# Fitting a nanobody to the C-terminal domain of an allophanate hydrolase

How does a binder grip a surface that mixes opposite charges, exposed backbone and small hydrophobic patches? Charged groups need partners to repay the loss of water, while nonpolar groups need a close fit. This is the problem posed by our target, a bacterial allophanate hydrolase C-terminal domain-containing protein.

Target sequence: MAATPGAVGVIGAAEEIPAILAGTSGTRIVGATVTAVDDDETGSGAVLLAVNGTLMRGLKLSPNMAAAGATFIREATTEAVYRLWTINDDHPAMIRVTDGSGVGVAVEVWSVPAAGLAGILLAEPPGLSIGKVTLDDGSTVLGVIGEPALVEGQREITRFGGWRAYTAADGQAL

Starting nanobody: QVQLVESGGGLVQAEGSLRLSCLVSGDTSGYPSAGWYRQAPGKQREFVARIFRDGDIEYADSVRGRFTISKDNSKKTLYLQMGSLQPEDTAVYYCRLLAGEIYWGQGTQVTVSS

Co-folded model of the target and the binder:
């Protein structure tokens, strides 16, 4: 039973914005500490999730990543076995293929607490799912993928290699 | 920042015509698509028409053959020509642009009287 009081002192230097962002106080705050339970999320309950659409930083659904407690890790590219569609130009859908027609798709890898993963999935547009995604370094992570029925009748955008490239592609300004 | 301003709405008799305009301002130096959506009272916003950067066009089945989307890049304007209007076309019409992000206009009311 190790209680660590100190943290409180804390907020020490300055809680310039009082209650809300009250972070830490140095001693250590940490020291306060017992909430440190949440600070130990790095290996114990988090998974890597590759996202390729509106969950990415700065895009429409990125707040859902924050709400799940997720942390951006890095940009990455999938193994060259994926095709990509735009779904009514609202979001992409990425599907693994085995016929040699796939490309590497630009993704972001995030660390997501396992408790937050279901919330992310439940808030995703219909027809998107989470499954295994292989990155170009050979590793496998969870990732957002599309159901085959979702892409029927939709415009394929595989040649752009990613949602950011597709939505920012050169063209005449309107 | 990108802004979209619709105009051209109003009251029209059934079987009449109306042309909506959407003036786009701001940096849109590349966009994969632009389009029109509409929302009738008490209903969800629904797709009407979309034009892609490469010139491909999509229409909702309910307006195909009656509505025509077009654009004039030199005037930075997206158009919706609406013909054979019916009371069911009454809605607020919104312009939409995908350019990195999705942008919406504030809407223009179209009312079709019988």
């Amino acid at each position: 039973m190790a209680a660590t009081p100190g943290a409180v002192g804390v907020i020490g230097a300055a809680e310039e914005i009082p209650a809300i962002l009250a972070g830490t106080s140095g001693t250590r705050i940490v020291g306060a500490t017992v909430t440190a339970v949440d600070d130990d999320e790095t290996g114990s309950g988090a998974v890597l999730l590759a996202v390729n659409g509106t969950l990415m930083r700065g895009l429409k659904l990125s707040p859902n990543m924050a709400a799940a407690g997720a942390t951006f890790i890095r940009e990455a590219t999938t193994e060259a076995v994926y095709r990509l569609w735009t779904i009514n130009d609202d979001h992409p859908a990425m599907i693994r293929v085995t016929d040699g027609s796939g490309v590497g798709v630009a993704v972001e890898v995030w660390s997501v607490p396992a408790a937050g993963l279901a919330g992310i999935l439940l808030a995703e547009p219909p027809g998107l799912s989470i499954g295994k995604v292989t990155l170009d370094d050979g590793s496998t992570v969870l990732g957002v993928i599309g159901e085959p029925a979702l892409v029927e009748g939709q415009r394929e955008i595989t040649r752009f290699g990613g949602w950011r490239a597709y939505t920012a592609a050169d063209g005449q300004a309107l | 920042q990108v802004q979209l301003v619709e105009s051209g709405g109003g009251l029209v008799q059934a079987e009449g015509s109306l042309r909506l305009s959407c003036l786009v301002s701001g940096d849109t130096s590349g966009y994969p698509s632009a389009g029109w959506y509409r929302q009738a009272p008490g209903k969800q916003r629904e797709f009407v028409a979309r034009i892609f950067r490469d010139g491909d066009i999509e229409y909702a089945d309910s307006v195909r053959g009656r509505f025509t989307i077009s654009k004039d890049n030199s005037k930075k304007t997206l158009y919706l020509q609406m013909g054979s209007l019916q009371p069911e076309d009454t809605a607020v019409y919104y312009c939409r642009l995908l350019a990195g992000e999705i942008y919406w206009g504030q809407g223009t009311q179209v009312t079709v009287s019988s």

Residues are numbered sequentially along each chain, not by an antibody scheme. Every structure and binding outcome here comes from computation rather than experiment.

The target presents the acidic pair D89 and D90, the basic R155, a helical patch containing W163, Y166 and T167, and a tail running from A169 to L174. The starting nanobody meets the acids with S33 and R96, and the arginine with F52, D54 and D56. Its P32, L98 and G100 lie against the helical patch, while its Y31, R53 and several framework residues hold the tail. Each mutant is built on, and compared with, the current lead, initially this design.

## 1. A99G

A99G removes a methyl group from CDR3, and predicted binding is far weaker. The alanine only grazes target T167, yet with glycine the nanobody cannot be placed reliably on the target. So slight a contact does not explain the loss; added loop flexibility might.

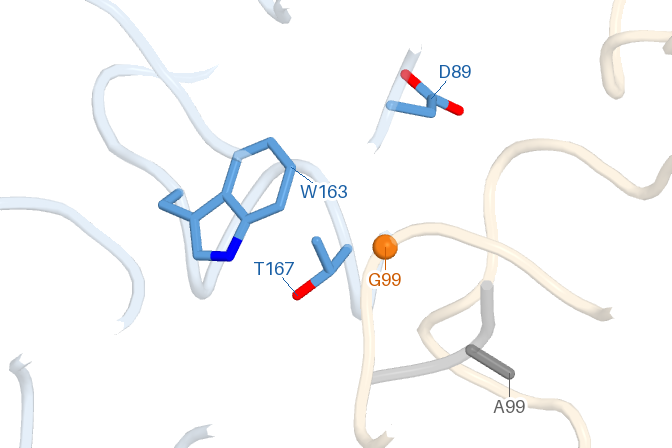
A99G laid onto the earlier pose, with the old side chain in gray, the new in orange, and target D89, W163 and T167 in blue. These views use one predicted model apiece and draw its polar contacts as dashes; the text goes by what most predictions agree on, which may be fewer bonds.

## 2. P32H

With P32H in CDR1, predicted affinity is much lower. Proline rests against target Y166 and T167, whereas the histidine mutant has no dependable binding mode. The imidazole may be too bulky for the space beside the helix.

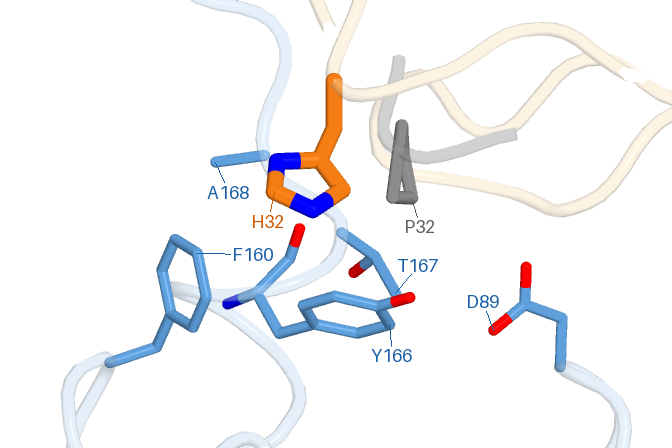
P32H with target D89, F160, Y166, T167 and A168.

## 3. P32T

P32T puts threonine at the same position and gives far weaker predicted binding. The proline's fit against target Y166 and T167 gives way to an uncertain complex. Threonine is smaller than histidine, but it branches next to the backbone, which could also crowd this spot.

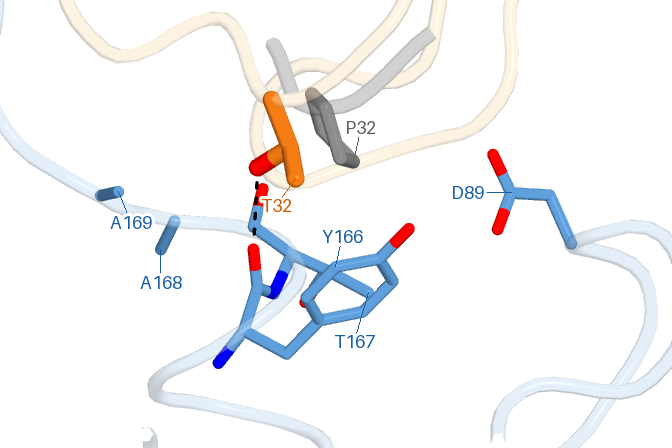
P32T with target D89 and Y166 through A169.

## 4. S29T and E58K

Combining S29T in CDR1 with E58K in CDR2 yields higher predicted affinity. Binder position 29 stays peripheral: serine brushes target G171 and A173, and threonine brushes A169 and G171. Binder E58 has no steady partner, but K58 donates a hydrogen bond to the backbone of target G153.

Lysine can serve a backbone carbonyl as glutamate cannot, which is a plausible source of the gain, although neither mutation is tested alone. Both are carried forward in the current lead.

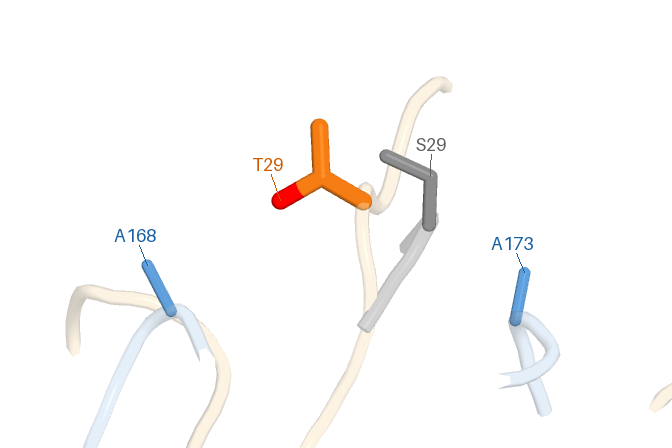
S29T with target A168 and A173.

## 5. G100N and I102Y

G100N and I102Y, both in CDR3, make predicted binding much weaker. Binder G100 forms a backbone-to-backbone hydrogen bond with target T167, while N100 merely skims target K60. Binder I102 lightly touches target D89 and D90, while Y102 finds no lasting contact.

The effects spread. Binder R96 loses its hydrogen bond to the target D89 backbone, and binder Y31 and L98 lose their packing against target L174 and T167, respectively. New contacts from binder R50 and R53 evidently do not compensate. Glycine may allow a backbone shape that CDR3 needs, but the paired mutations leave this unproven.

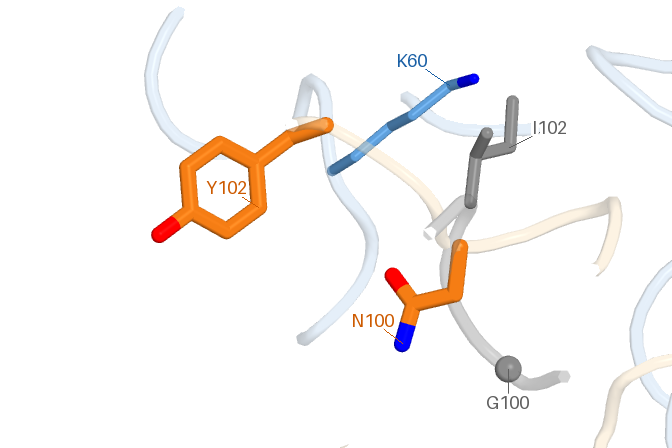
G100N and I102Y near target K60, with the old binder laid onto the new pose.

## 6. Y31F

Y31F deletes a hydroxyl from CDR1, and predicted affinity falls sharply. Tyrosine lies against target A173 and L174; with phenylalanine, no convincing complex emerges. Since the ring is retained, the hydroxyl appears to matter, though the packing contacts do not reveal why.

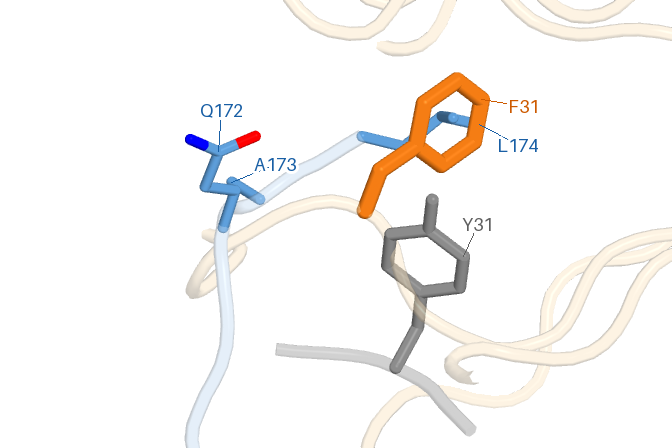
Y31F laid onto the earlier pose, with target Q172, A173 and L174.

## 7. R53I and D54N

The CDR2 pair R53I and D54N leaves predicted binding far weaker. In the current lead, R53 hydrogen-bonds to the backbone of target D170 and lies along D170 and G171. Isoleucine has no side-chain donor and only grazes target L174.

Meanwhile, the salt bridge from binder D54 to target R155 dwindles to a faint contact with neutral asparagine, and binder K76 comes away from target L174. Either lost polar interaction could contribute to the decline.

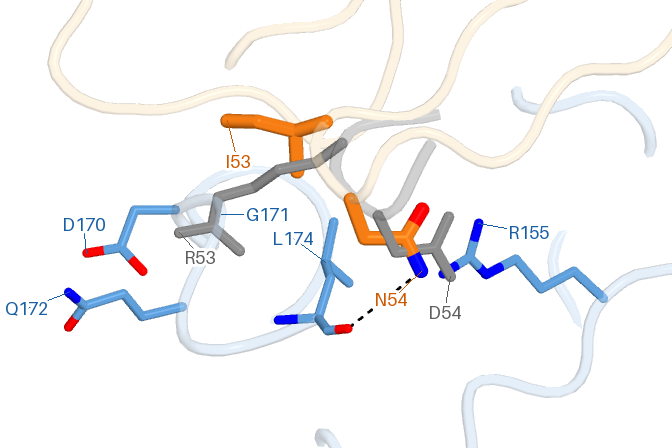
R53I and D54N with target R155, D170, G171, Q172 and L174.

## 8. F52I and D54S

When CDR2 carries F52I and D54S, predicted affinity is much lower. Both original residues engage target R155, the phenylalanine by packing and the aspartate through a salt bridge. The mutant has no reliable placement. A flat ring and a negative charge both suit arginine's guanidinium group, so removing them together probably undermines this part of the interface.

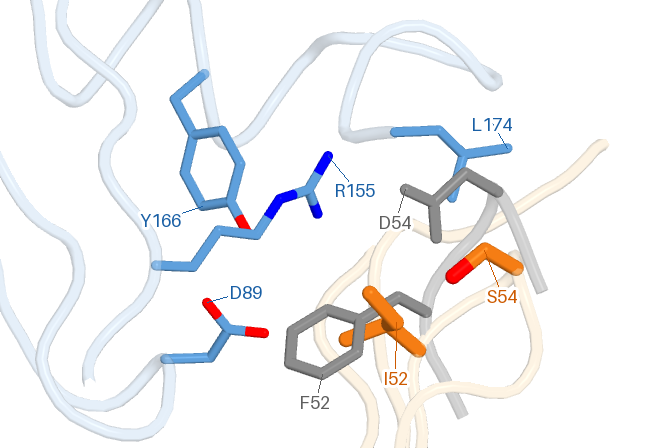
F52I and D54S with target D89, R155, Y166 and L174.

## 9. R53V and L98Y

R53V in CDR2 and L98Y in CDR3 together weaken predicted binding greatly. In the current lead, R53 holds the target's tail at D170 and G171, and L98 sits against target D89 and T167. The mutant's geometry is too uncertain to read. Valine cannot replace arginine's hydrogen bond, and tyrosine may overfill leucine's space, but these effects cannot be separated.

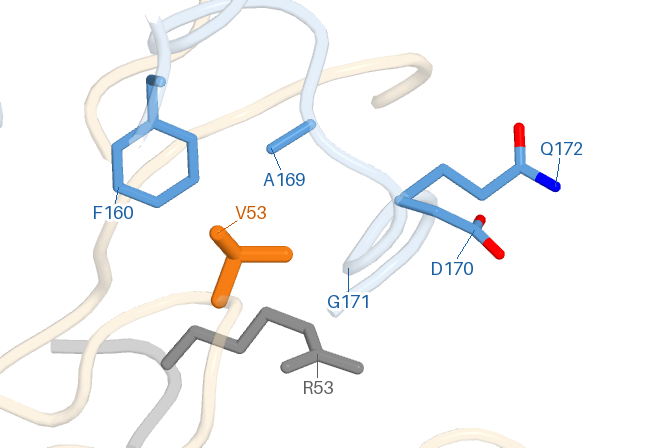
R53V with target F160 and A169 through Q172.

## 10. L98H

L98H alone gives far lower predicted affinity. This CDR3 leucine nestles against target D89 and T167, and histidine leaves the complex poorly defined. Although both target residues are polar, their carbon atoms offer a packing surface, which seems to suit an aliphatic side chain better than a polar ring.

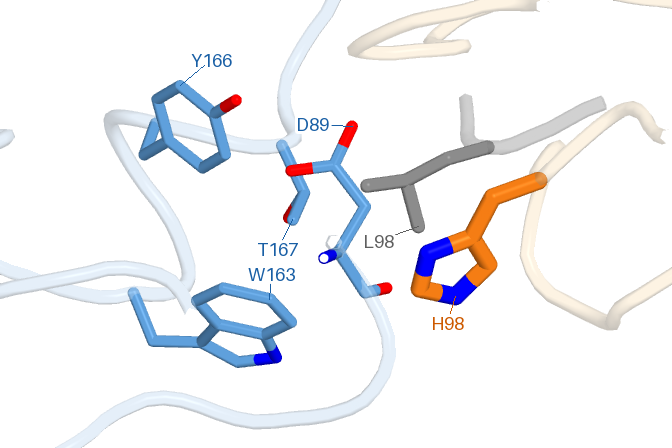
L98H with target D89, W163, Y166 and T167.

## 11. P32I and D54E

With P32I in CDR1 and D54E in CDR2, predicted binding is much weaker. The current lead has proline against target Y166 and T167 and aspartate paired with target R155; the mutant has no trustworthy pose. Isoleucine branches as threonine does and may crowd the helix. Glutamate keeps the charge but extends it by one carbon, a change whose own cost is unknown.

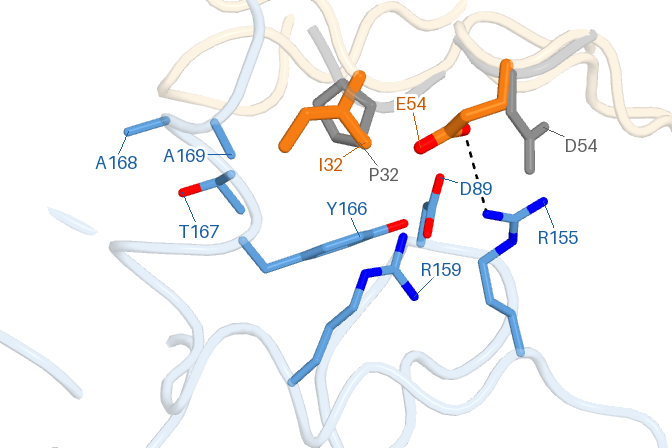
P32I and D54E with target residues including D89, R155, Y166 and T167.

## 12. F52I and L97M

Pairing F52I in CDR2 with L97M in CDR3 lowers predicted affinity steeply. Binder F52 leans on target R155, while binder L97 scarcely reaches target L174. The mutant cannot be docked with confidence. Both mutants containing F52I fare badly, which casts suspicion on losing the ring, although each carries a second mutation.

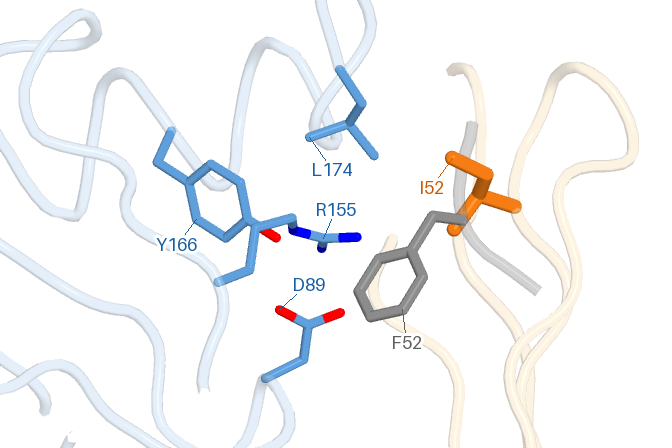
F52I with target D89, R155, Y166 and L174.

## 13. G30P

G30P places proline in CDR1, and predicted binding is far weaker. Glycine makes only glancing contact with target T167, A169, G171 and Q172. Proline settles against target A169 and D170, and binder R50 gains packing with target D89.

These added contacts do not explain the result. Proline may restrict the backbone unfavorably, a reminder that more contact need not mean a better design.

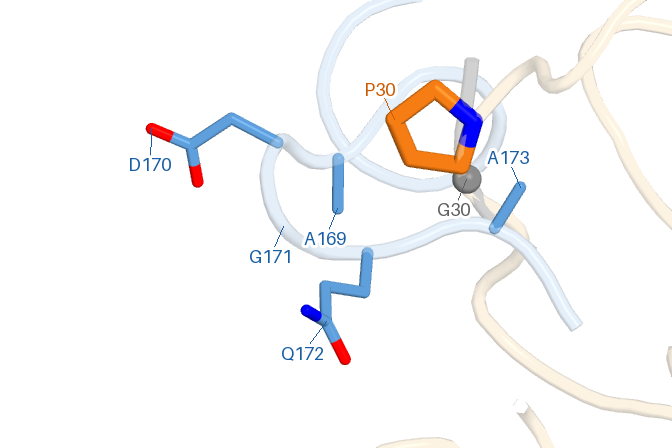
G30P with target A169 through A173.

## 14. Y31L and R50N

Y31L in CDR1 and R50N in CDR2 produce much lower predicted affinity. Tyrosine's packing against target A173 and L174 disappears, with no steady replacement from leucine. Arginine lies against target N88 and hydrogen-bonds to its backbone, whereas the shorter asparagine just brushes target D89.

The nanobody shifts. Its Y37, F52 and R53 gain contacts with target D90, D89 and Y166, respectively, but its P32 leaves the helix and its K76 leaves target L174. The new arrangement seems a poor exchange for the original anchors.

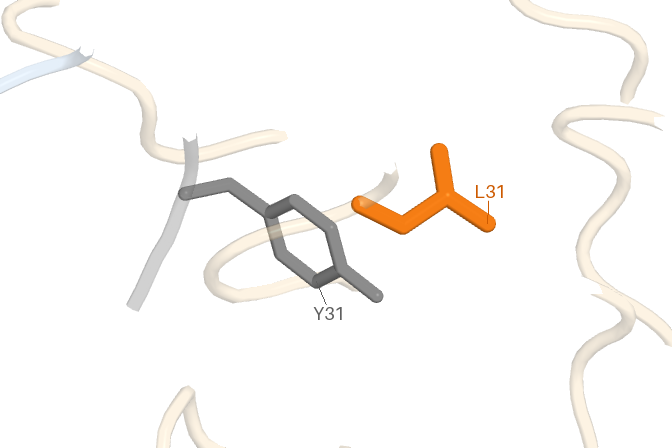
Y31L, with the old binder laid onto the new pose and no target residue near enough to draw.

## 15. F52Y

F52Y adds a hydroxyl to CDR2, and predicted binding is stronger. Tyrosine preserves phenylalanine's packing against target R155 and also reaches target D89. A ring with a polar tip plausibly suits these charged surroundings, although the added contact is packing rather than a hydrogen bond. F52Y joins S29T and E58K in the current lead.

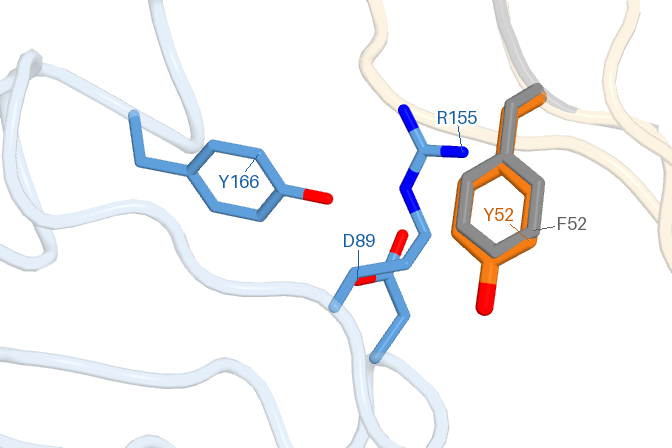
F52Y with target D89, R155 and Y166.

## 16. P32A

With P32A in CDR1, predicted affinity is higher. Alanine keeps proline's contact with target Y166 but gives up T167, while binder R50 gains packing against target D89. Taken with the histidine, threonine and isoleucine mutants, this suggests that the position needs a compact side chain more than it needs proline's rigidity. P32A is retained.

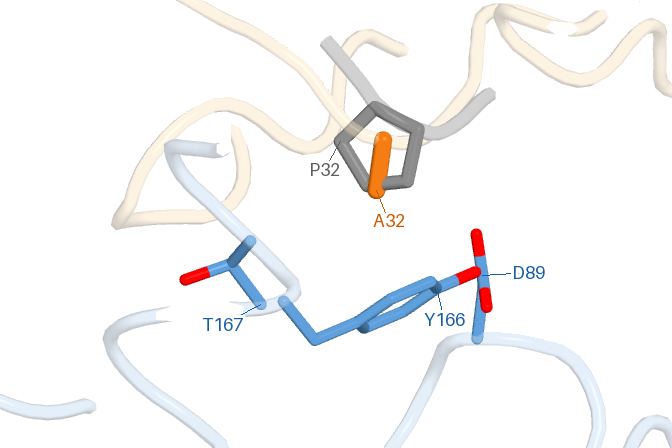
P32A with target D89, Y166 and T167.

## The resulting design

The best design carries S29T, P32A, F52Y and E58K. Its predicted binding is far stronger than that of the starting nanobody, and its interface is modelled with confidence.

Final sequence: QVQLVESGGGLVQAEGSLRLSCLVSGDTTGYASAGWYRQAPGKQREFVARIYRDGDIKYADSVRGRFTISKDNSKKTLYLQMGSLQPEDTAVYYCRLLAGEIYWGQGTQVTVSS

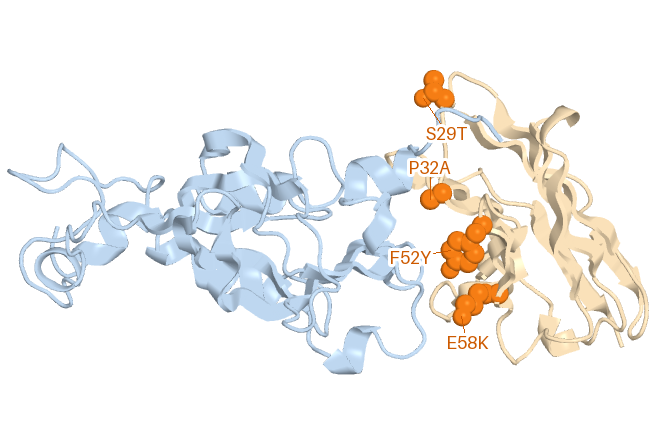
The final complex, with the target in pale blue, the binder in pale orange and the side chains that differ from the start as orange spheres.

## What this target wants

The predictions favor matching each charged patch locally. Target R155 takes binder D54 and D56 plus an aromatic ring at 52, preferably tyrosine. Target N88, D89 and D90 take hydrogen-bond donors and positive charge from binder S33, R50 and R96. Binder T29 and K58 are favored as a pair.

Against the target's helix, the preferred binder residues are a small alanine at 32, an aliphatic leucine at 98 and a backbone-bonding glycine at 100. The target's tail is held by binder Y31 and R53, with framework V24, K71, N73 and K76 surrounding target L174.

The predictions argue against bulky or branched side chains at binder position 32, polar rings at 98, removal of the Y31 hydroxyl, proline at 30 and glycine at 99. They also disfavor replacing binder R50, R53, D54 or G100, or losing the ring at 52, although that evidence comes only from paired mutations.